# Mutating a nanobody against a putative transcriptional regulator

The target, a putative transcriptional regulator from Desulfitobacteriaceae: MLIEIDMHSSIPIYKQLKTAIVSGILSGELHEGDNLPSIRQLASDLGINLHTVRKVYEMLCDEGYIKIHRSKGAEICSPPKLNKEDLSVFEKLLLPIVIELRARDIGEERFAALMKDLWEKSIEGGNHHE

The starting nanobody: DVQLVESGGGLVQPGGSLRLSCAASGDVSGINEMGWYRQAPGKQRELVATIDNRGTAKYADSVKGRFTISRDNAKNTVYLQMNSLRPEDTAVYYCNASRDVRWGLRLIYWGQGTLVTVSS

The predicted pose of the binder on its target:
């Protein structure tokens, strides 16, 4: 699966890169046991700051998507199962977005439709050519 | 890092022609596709044409037969020859390039845009 990073997006590159890696795991293009490039190699390939890549790798490691080995580097893991504390973190991230949407009068019915659409896009995320 | 510089926009009469150019500079190794998008006032940005590094071109239905995209790989430059221009072709035209990196990631770059106005 080809995952696109828009270098001119208002979304920070570190967020796009993290989402790109997680999407690759979800789609099966990145398999459990696969090694990610070194921080230096990936930063060079993307033309971005080393600290940006390091930040993404640290986040992925903290969240259980990768392990860092001294001799093997970063290795893809099976993601942990979603527990109640994890869900609470996601709720806190979503709340500001929901508040803004409600302030712009989205309405509950349109909000539910938006969520369903996003769910389907995440499953269909393999069509990155568009 | 990749920079895209467009040129060739302007005012032209219906039925006229323009040739747009877009030069890529910087870290141009690995650019696999270049192309043109356009955005008319009040509309979403839409694809016009793309061309890959092997010369395979794709066109939006609205421009087939009137527009021709070409690429000079040595200069990392893409061209859009626009013939038989119509008022509905009026838009800001953006150059676009993609560069593949390892393990399936693609970086997308945009130019600043060049205005094409088709009007009598």

The binder's CDR3 loop pairs, backbone to backbone, with the target's Ile3 to Met7 stretch. Binder Trp103 lies against target Ile21, Leu30, Leu36, Pro37 and Leu42, while other CDR3 residues reach the helix bearing target Asp45 and Leu46.

All structures and binding effects here are computed rather than observed. Numbering is sequential along each chain, not by an antibody scheme. Mutations are in the binder, in CDR3 unless noted. Each mutant is made from and compared with the template, the best design so far.

## Mutant 1

What happens to binding on changing arginine 102 to leucine and leucine 107 to glycine?

Prediction: It likely falls sharply. No reliable pose emerges. Leucine cannot replace Arg102's salt bridge to target Asp45, and glycine has no side chain to cover target Ile5, Met7 and Leu46. Either loss could matter.

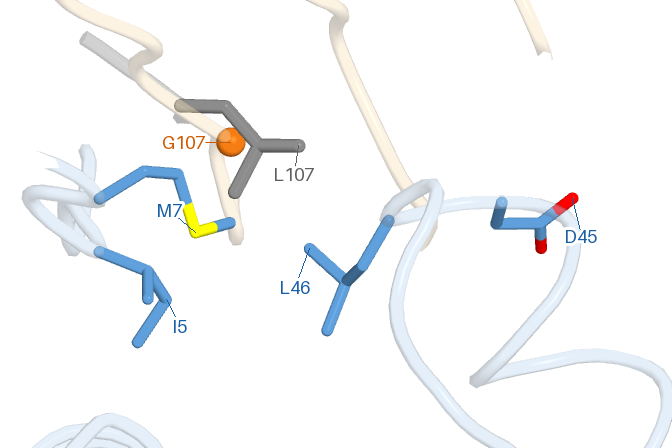
Leucine 107 to glycine near target Ile5, Met7 and Leu46, with old side chains gray, new ones orange and target residues blue. Each close-up shows one of several predicted models, with close polar atoms joined by dashes; the description keeps to bonds found in a majority of the models.

## Mutant 2

Do arginine 99 to tryptophan and tyrosine 109 to lysine weaken binding?

Prediction: Yes, greatly. The mutant cannot be placed with confidence. Arg99 only grazes target Asp45 and Leu46, and Tyr109 rests on target Met7. Added bulk or a charge beside methionine may be responsible.

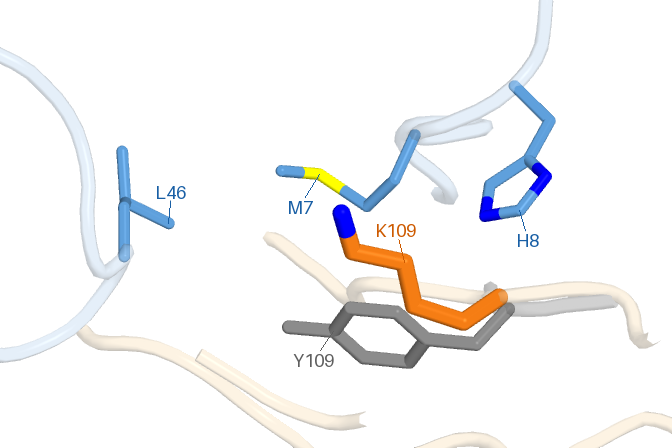
Tyrosine 109 to lysine, laid onto the template's pose, near target Met7, His8 and Leu46.

## Mutant 3

How would you characterise the effect of valine 101 to threonine with glycine 104 to phenylalanine?

Prediction: Favourable: binding improves. Phe104 keeps the backbone hydrogen bond to target Ile3 and adds packing against target Ile3, Ala20, Gly24, Glu29 and Leu30, plausibly covering an unused, largely nonpolar surface. Thr101 retains target Leu46 but leaves Asp45. Neither mutation is tested alone, and both enter the template.

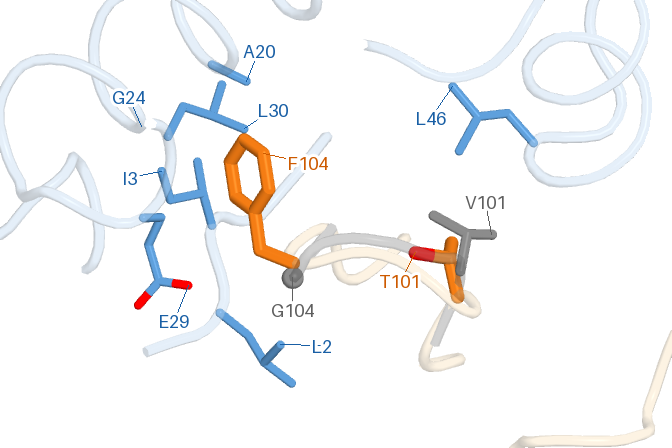
Glycine 104 to phenylalanine and valine 101 to threonine, with target Ile3, Ala20, Leu30 and Leu46.

## Mutant 4

Is the mutant with phenylalanine 104 to leucine and tyrosine 109 to phenylalanine the better binder?

Prediction: No, it is worse. Leu104 keeps the backbone bond but loses all the ring's packing. Phe109 adds target His8 to its Met7 contact, apparently too little to compensate.

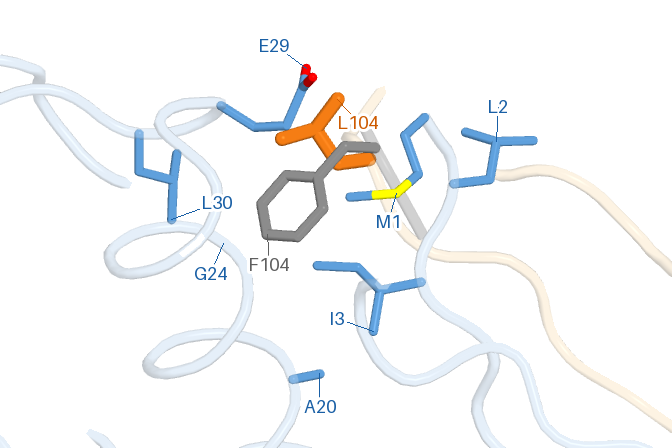
Phenylalanine 104 to leucine near target Ile3, Ala20, Gly24 and Leu30.

## Mutant 5

Do arginine 106 to tryptophan and tyrosine 109 to glutamine leave affinity intact?

Prediction: No, it drops steeply. The pose becomes uncertain. In the template, Arg106 lies along target Leu2 and Glu4, where a positive charge may suit the acid. Glutamine also removes the ring beside target Met7.

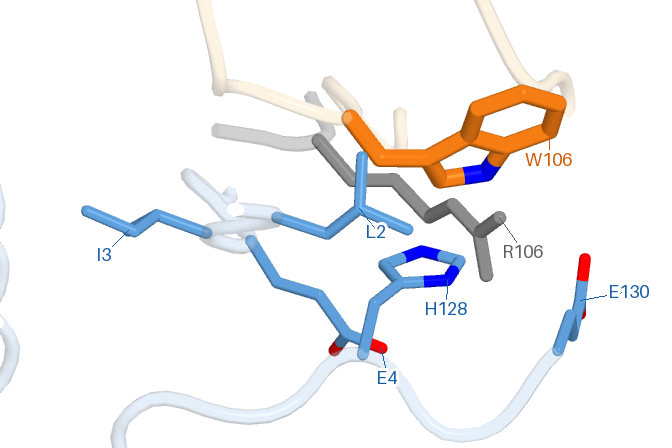
Arginine 106 to tryptophan near target Leu2, Ile3 and Glu4.

## Mutant 6

True or false: arginine 99 to tryptophan with leucine 105 to aspartate changes binding very little?

Prediction: False; binding deteriorates badly. No dependable pose is found. Tryptophan replaces an arginine now hydrogen-bonded to target Asp45's backbone. Aspartate puts a charge where Leu105 meets target Ile3, Ile5 and Leu46, probably a costly burial.

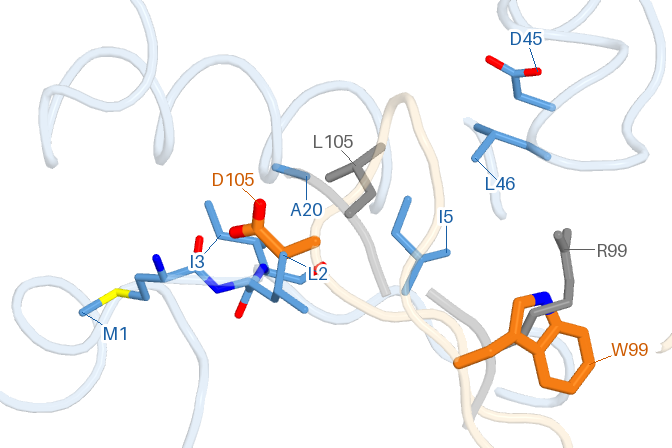
Leucine 105 to aspartate and arginine 99 to tryptophan, laid onto the template's pose, with target Ile3, Ile5, Asp45 and Leu46.

## Mutant 7

What happens to binding with leucine 105 to threonine and arginine 106 to valine?

Prediction: It likely goes far down. Thr105 reaches only target Ile5, Val106 loses target Glu4, and binder Trp103 leaves target Leu30 and Leu36. The backbone bonds at 106 survive, suggesting that strand pairing alone is insufficient.

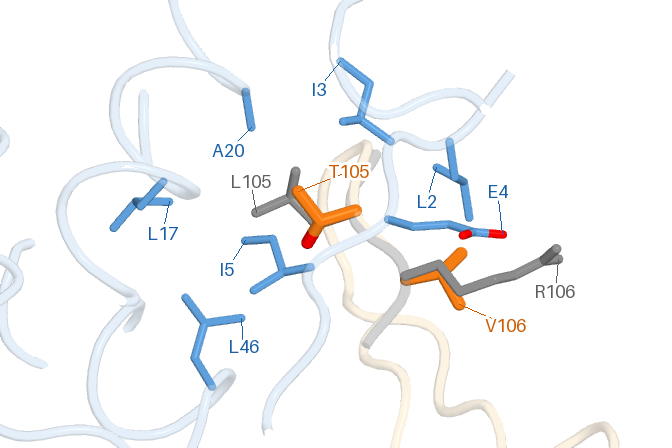
Leucine 105 to threonine and arginine 106 to valine, with target Leu2, Glu4, Ile5 and Leu46.

## Mutant 8

Do glycine 30 to arginine and asparagine 32 to aspartate, both in CDR1, weaken binding?

Prediction: No, they strengthen it. Neither original residue steadily touches the target, nor does Asp32. Arg30, however, forms a salt bridge with target Asp45 and hydrogen-bonds to its backbone, and binder Arg99 gains a bridge to the same acid. Charge pairing plausibly explains the gain. Both mutations join the template.

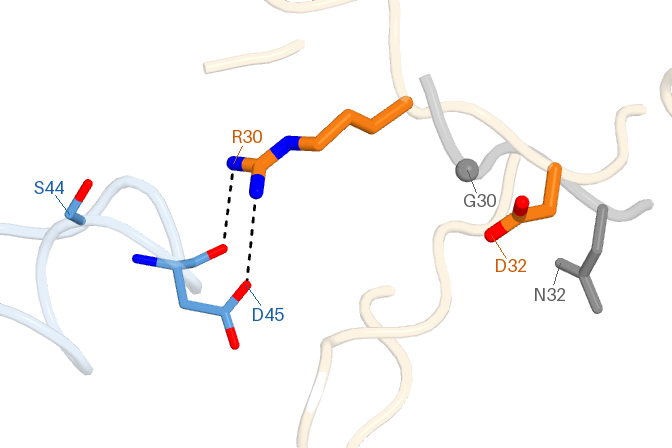
Glycine 30 to arginine and asparagine 32 to aspartate, with target Ser44 and Asp45.

## Mutant 9

How would you characterise aspartate 100 to asparagine with isoleucine 108 to alanine?

Prediction: Unfavourable: binding suffers. Asn100 only brushes target Leu2, which Asp100 packs against, and binder Arg99 loses its salt bridge. Ala108 keeps the contact with target Glu4 and the backbone bonds to Ile5 and Met7, so the cost may be partly indirect.

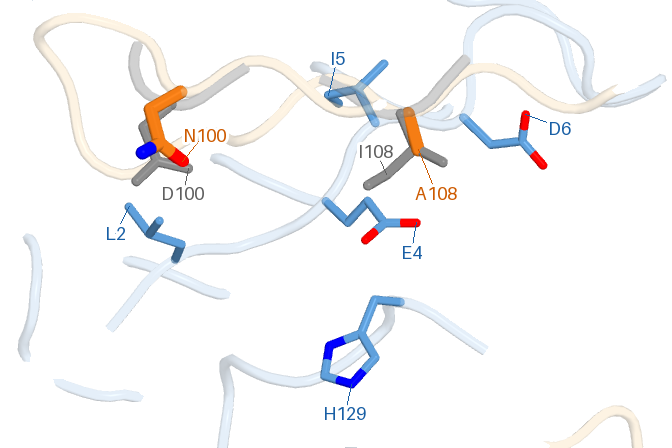
Isoleucine 108 to alanine and aspartate 100 to asparagine, with target Leu2, Glu4 and Ile5.

## Mutant 10

Does changing arginine 102 to asparagine and isoleucine 108 to leucine give the better binder?

Prediction: Yes, it comes out better. Arg102 by now holds target Asp45 only through a backbone hydrogen bond. Asn102 keeps this and adds a side-chain hydrogen bond and packing, perhaps suiting an acid already paired with two arginines. Leu108 reproduces isoleucine's contacts. The template takes both mutations.

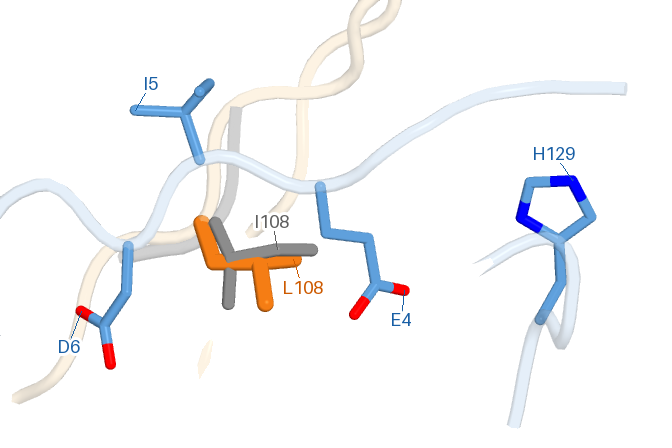
Isoleucine 108 to leucine near target Glu4, Ile5 and Asp6.

## Mutant 11

Is affinity intact after leucine 107 to glutamine and leucine 108 to valine?

Prediction: No, it drops heavily. Gln107 gains a hydrogen bond to target Leu46's backbone but loses target Ile5, while Val108 keeps its contacts and adds target Asp6. A polar group probably suits the greasy surroundings of 107 poorly.

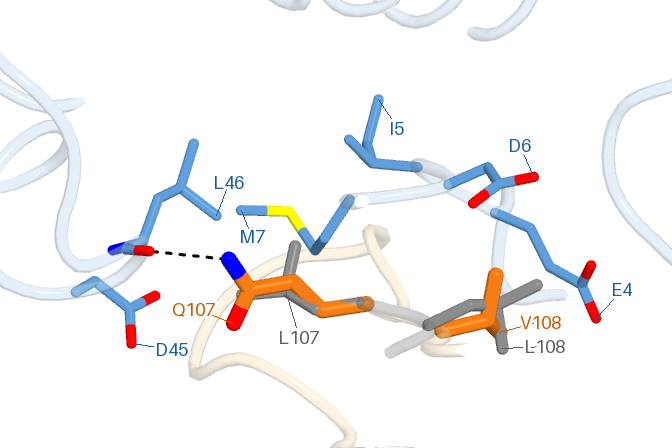
Leucine 107 to glutamine and leucine 108 to valine, with target Glu4, Ile5, Met7 and Leu46.

## Mutant 12

True or false: phenylalanine 104 to tryptophan with leucine 108 to histidine barely alters binding?

Prediction: False; binding becomes much weaker. Trp104 trades target Ala20 and Gly24 for Ile21 and Leu36, and His108 adds a hydrogen bond to target Glu4. Binder Arg99 and Asn102 lose bonds to target Asp45, so the larger ring may displace the loop.

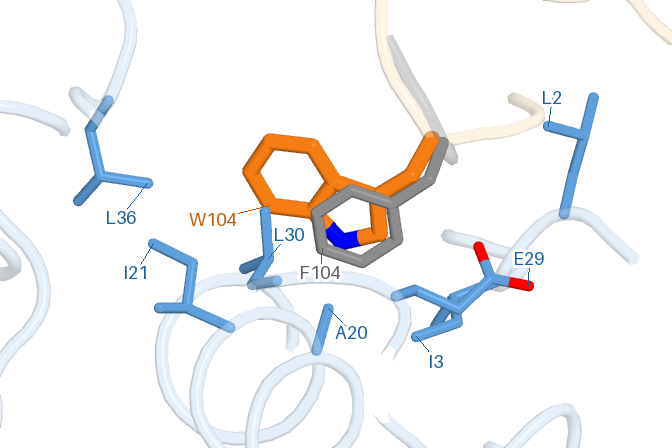
Phenylalanine 104 to tryptophan near target Ala20, Ile21, Leu30 and Leu36.

## Mutant 13

What happens to binding with tryptophan 103 to isoleucine and phenylalanine 104 to tyrosine?

Prediction: It likely plummets. The pose shifts, and Ile103 abandons tryptophan's hydrophobic patch, merely skimming target Met1 and Leu2. Tyr104 retains only its backbone bond. Lost bulk at 103 or the added hydroxyl at 104 could unseat the loop.

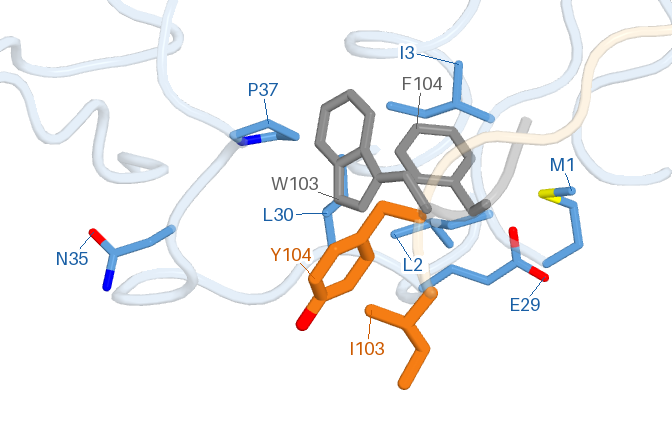
Tryptophan 103 to isoleucine and phenylalanine 104 to tyrosine, with target Met1, Leu2, Ile3 and Leu30.

## Mutant 14

Do phenylalanine 104 to leucine and leucine 107 to glutamate weaken binding?

Prediction: Yes, severely. Leu104 packs against target Leu30 alone, losing Ile3, Ala20 and Gly24. Glu107 loses target Ile5 and sets a charge against Met7 and Leu46. Both mutations probably erode hydrophobic contact.

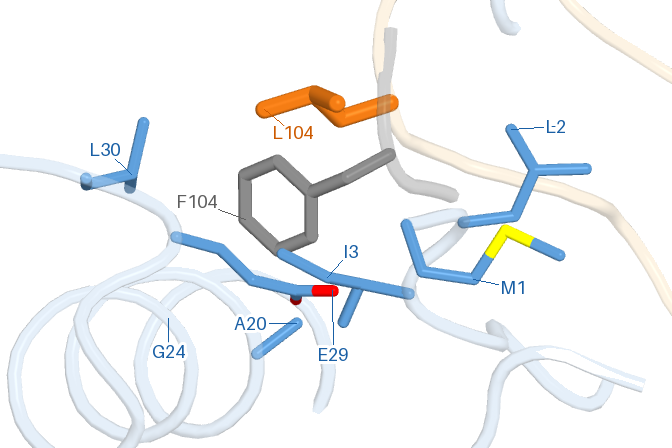
Phenylalanine 104 to leucine beside target Ile3, Ala20, Gly24 and Leu30.

## Mutant 15

How would you characterise phenylalanine 104 to glycine with leucine 108 to asparagine?

Prediction: Very unfavourable: binding suffers greatly. Gly104 loses both the packing and the backbone bond to target Ile3, and binder Trp103 leaves target Leu42. Asn108 swaps packing on target Glu4 for a hydrogen bond, which seemingly cannot make up the loss.

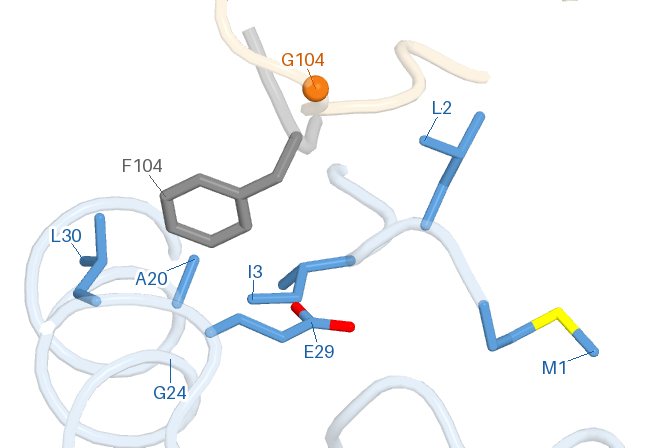
Phenylalanine 104 to glycine near target Ile3, Ala20, Gly24 and Leu30.

## Mutant 16

Is the mutant with arginine 30 to glutamate, in CDR1, and aspartate 100 to tyrosine the better binder?

Prediction: No, it is far worse. Glu30 loses arginine's hold on target Asp45, plausibly through repulsion, and binder Arg99's salt bridge also disappears. Tyr100 still touches target Leu2.

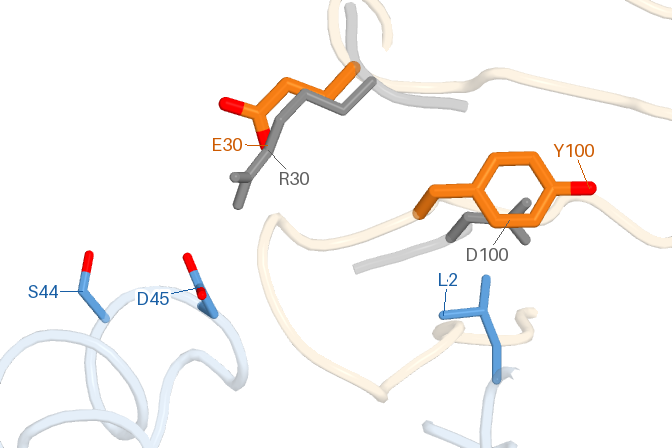
Arginine 30 to glutamate and aspartate 100 to tyrosine, with target Leu2, Ser44 and Asp45.

## Mutant 17

Do arginine 30 to threonine, in CDR1, and threonine 101 to isoleucine leave affinity intact?

Prediction: No, it drops. Thr30 makes no lasting contact, and binder Arg99 and Asn102 lose bonds to target Asp45. Ile101 packs against Asp45 as well as target Leu46, but this apparently cannot replace the polar network.

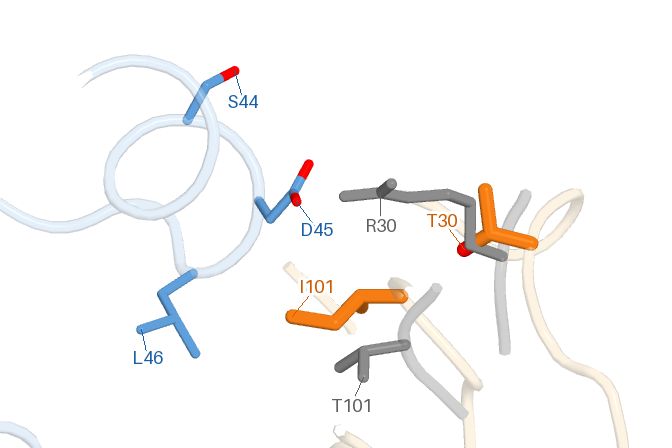
Arginine 30 to threonine and threonine 101 to isoleucine, with target Ser44, Asp45 and Leu46.

## The resulting design

The best design overall is mutant 10, which carries Arg30, Asp32, Thr101, Asn102, Phe104 and Leu108. It has a confidently modelled interface and is predicted to bind far better than the start.

Its sequence: DVQLVESGGGLVQPGGSLRLSCAASGDVSRIDEMGWYRQAPGKQRELVATIDNRGTAKYADSVKGRFTISRDNAKNTVYLQMNSLRPEDTAVYYCNASRDTNWFLRLLYWGQGTLVTVSS

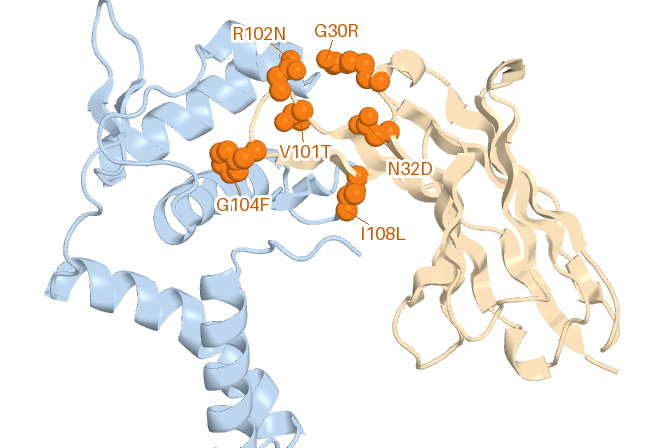
The final complex, with the target pale blue, the binder pale orange and side chains that differ from the start as orange spheres.

## What this target wants

Because mutations come in pairs, individual preferences are inferences. The predictions favour a CDR3 whose backbone at 104, 106 and 108 pairs with target Ile3, Ile5 and Met7. They favour Trp103 and Phe104 on the hydrophobic surface around target Leu30, and leucines at 105 and 107 against target Leu46 and the strand. Arg106 suits target Glu4, Leu108 lies against the same residue, and Tyr109 covers target Met7.

Around target Asp45, they favour positive charges at binder 30 and 99 and a compact hydrogen-bond donor at 102.

They disfavour polar or charged side chains at 105 and 107, replacing either ring at 103 or 104, tryptophan at 99 or 106, and an acid at 30.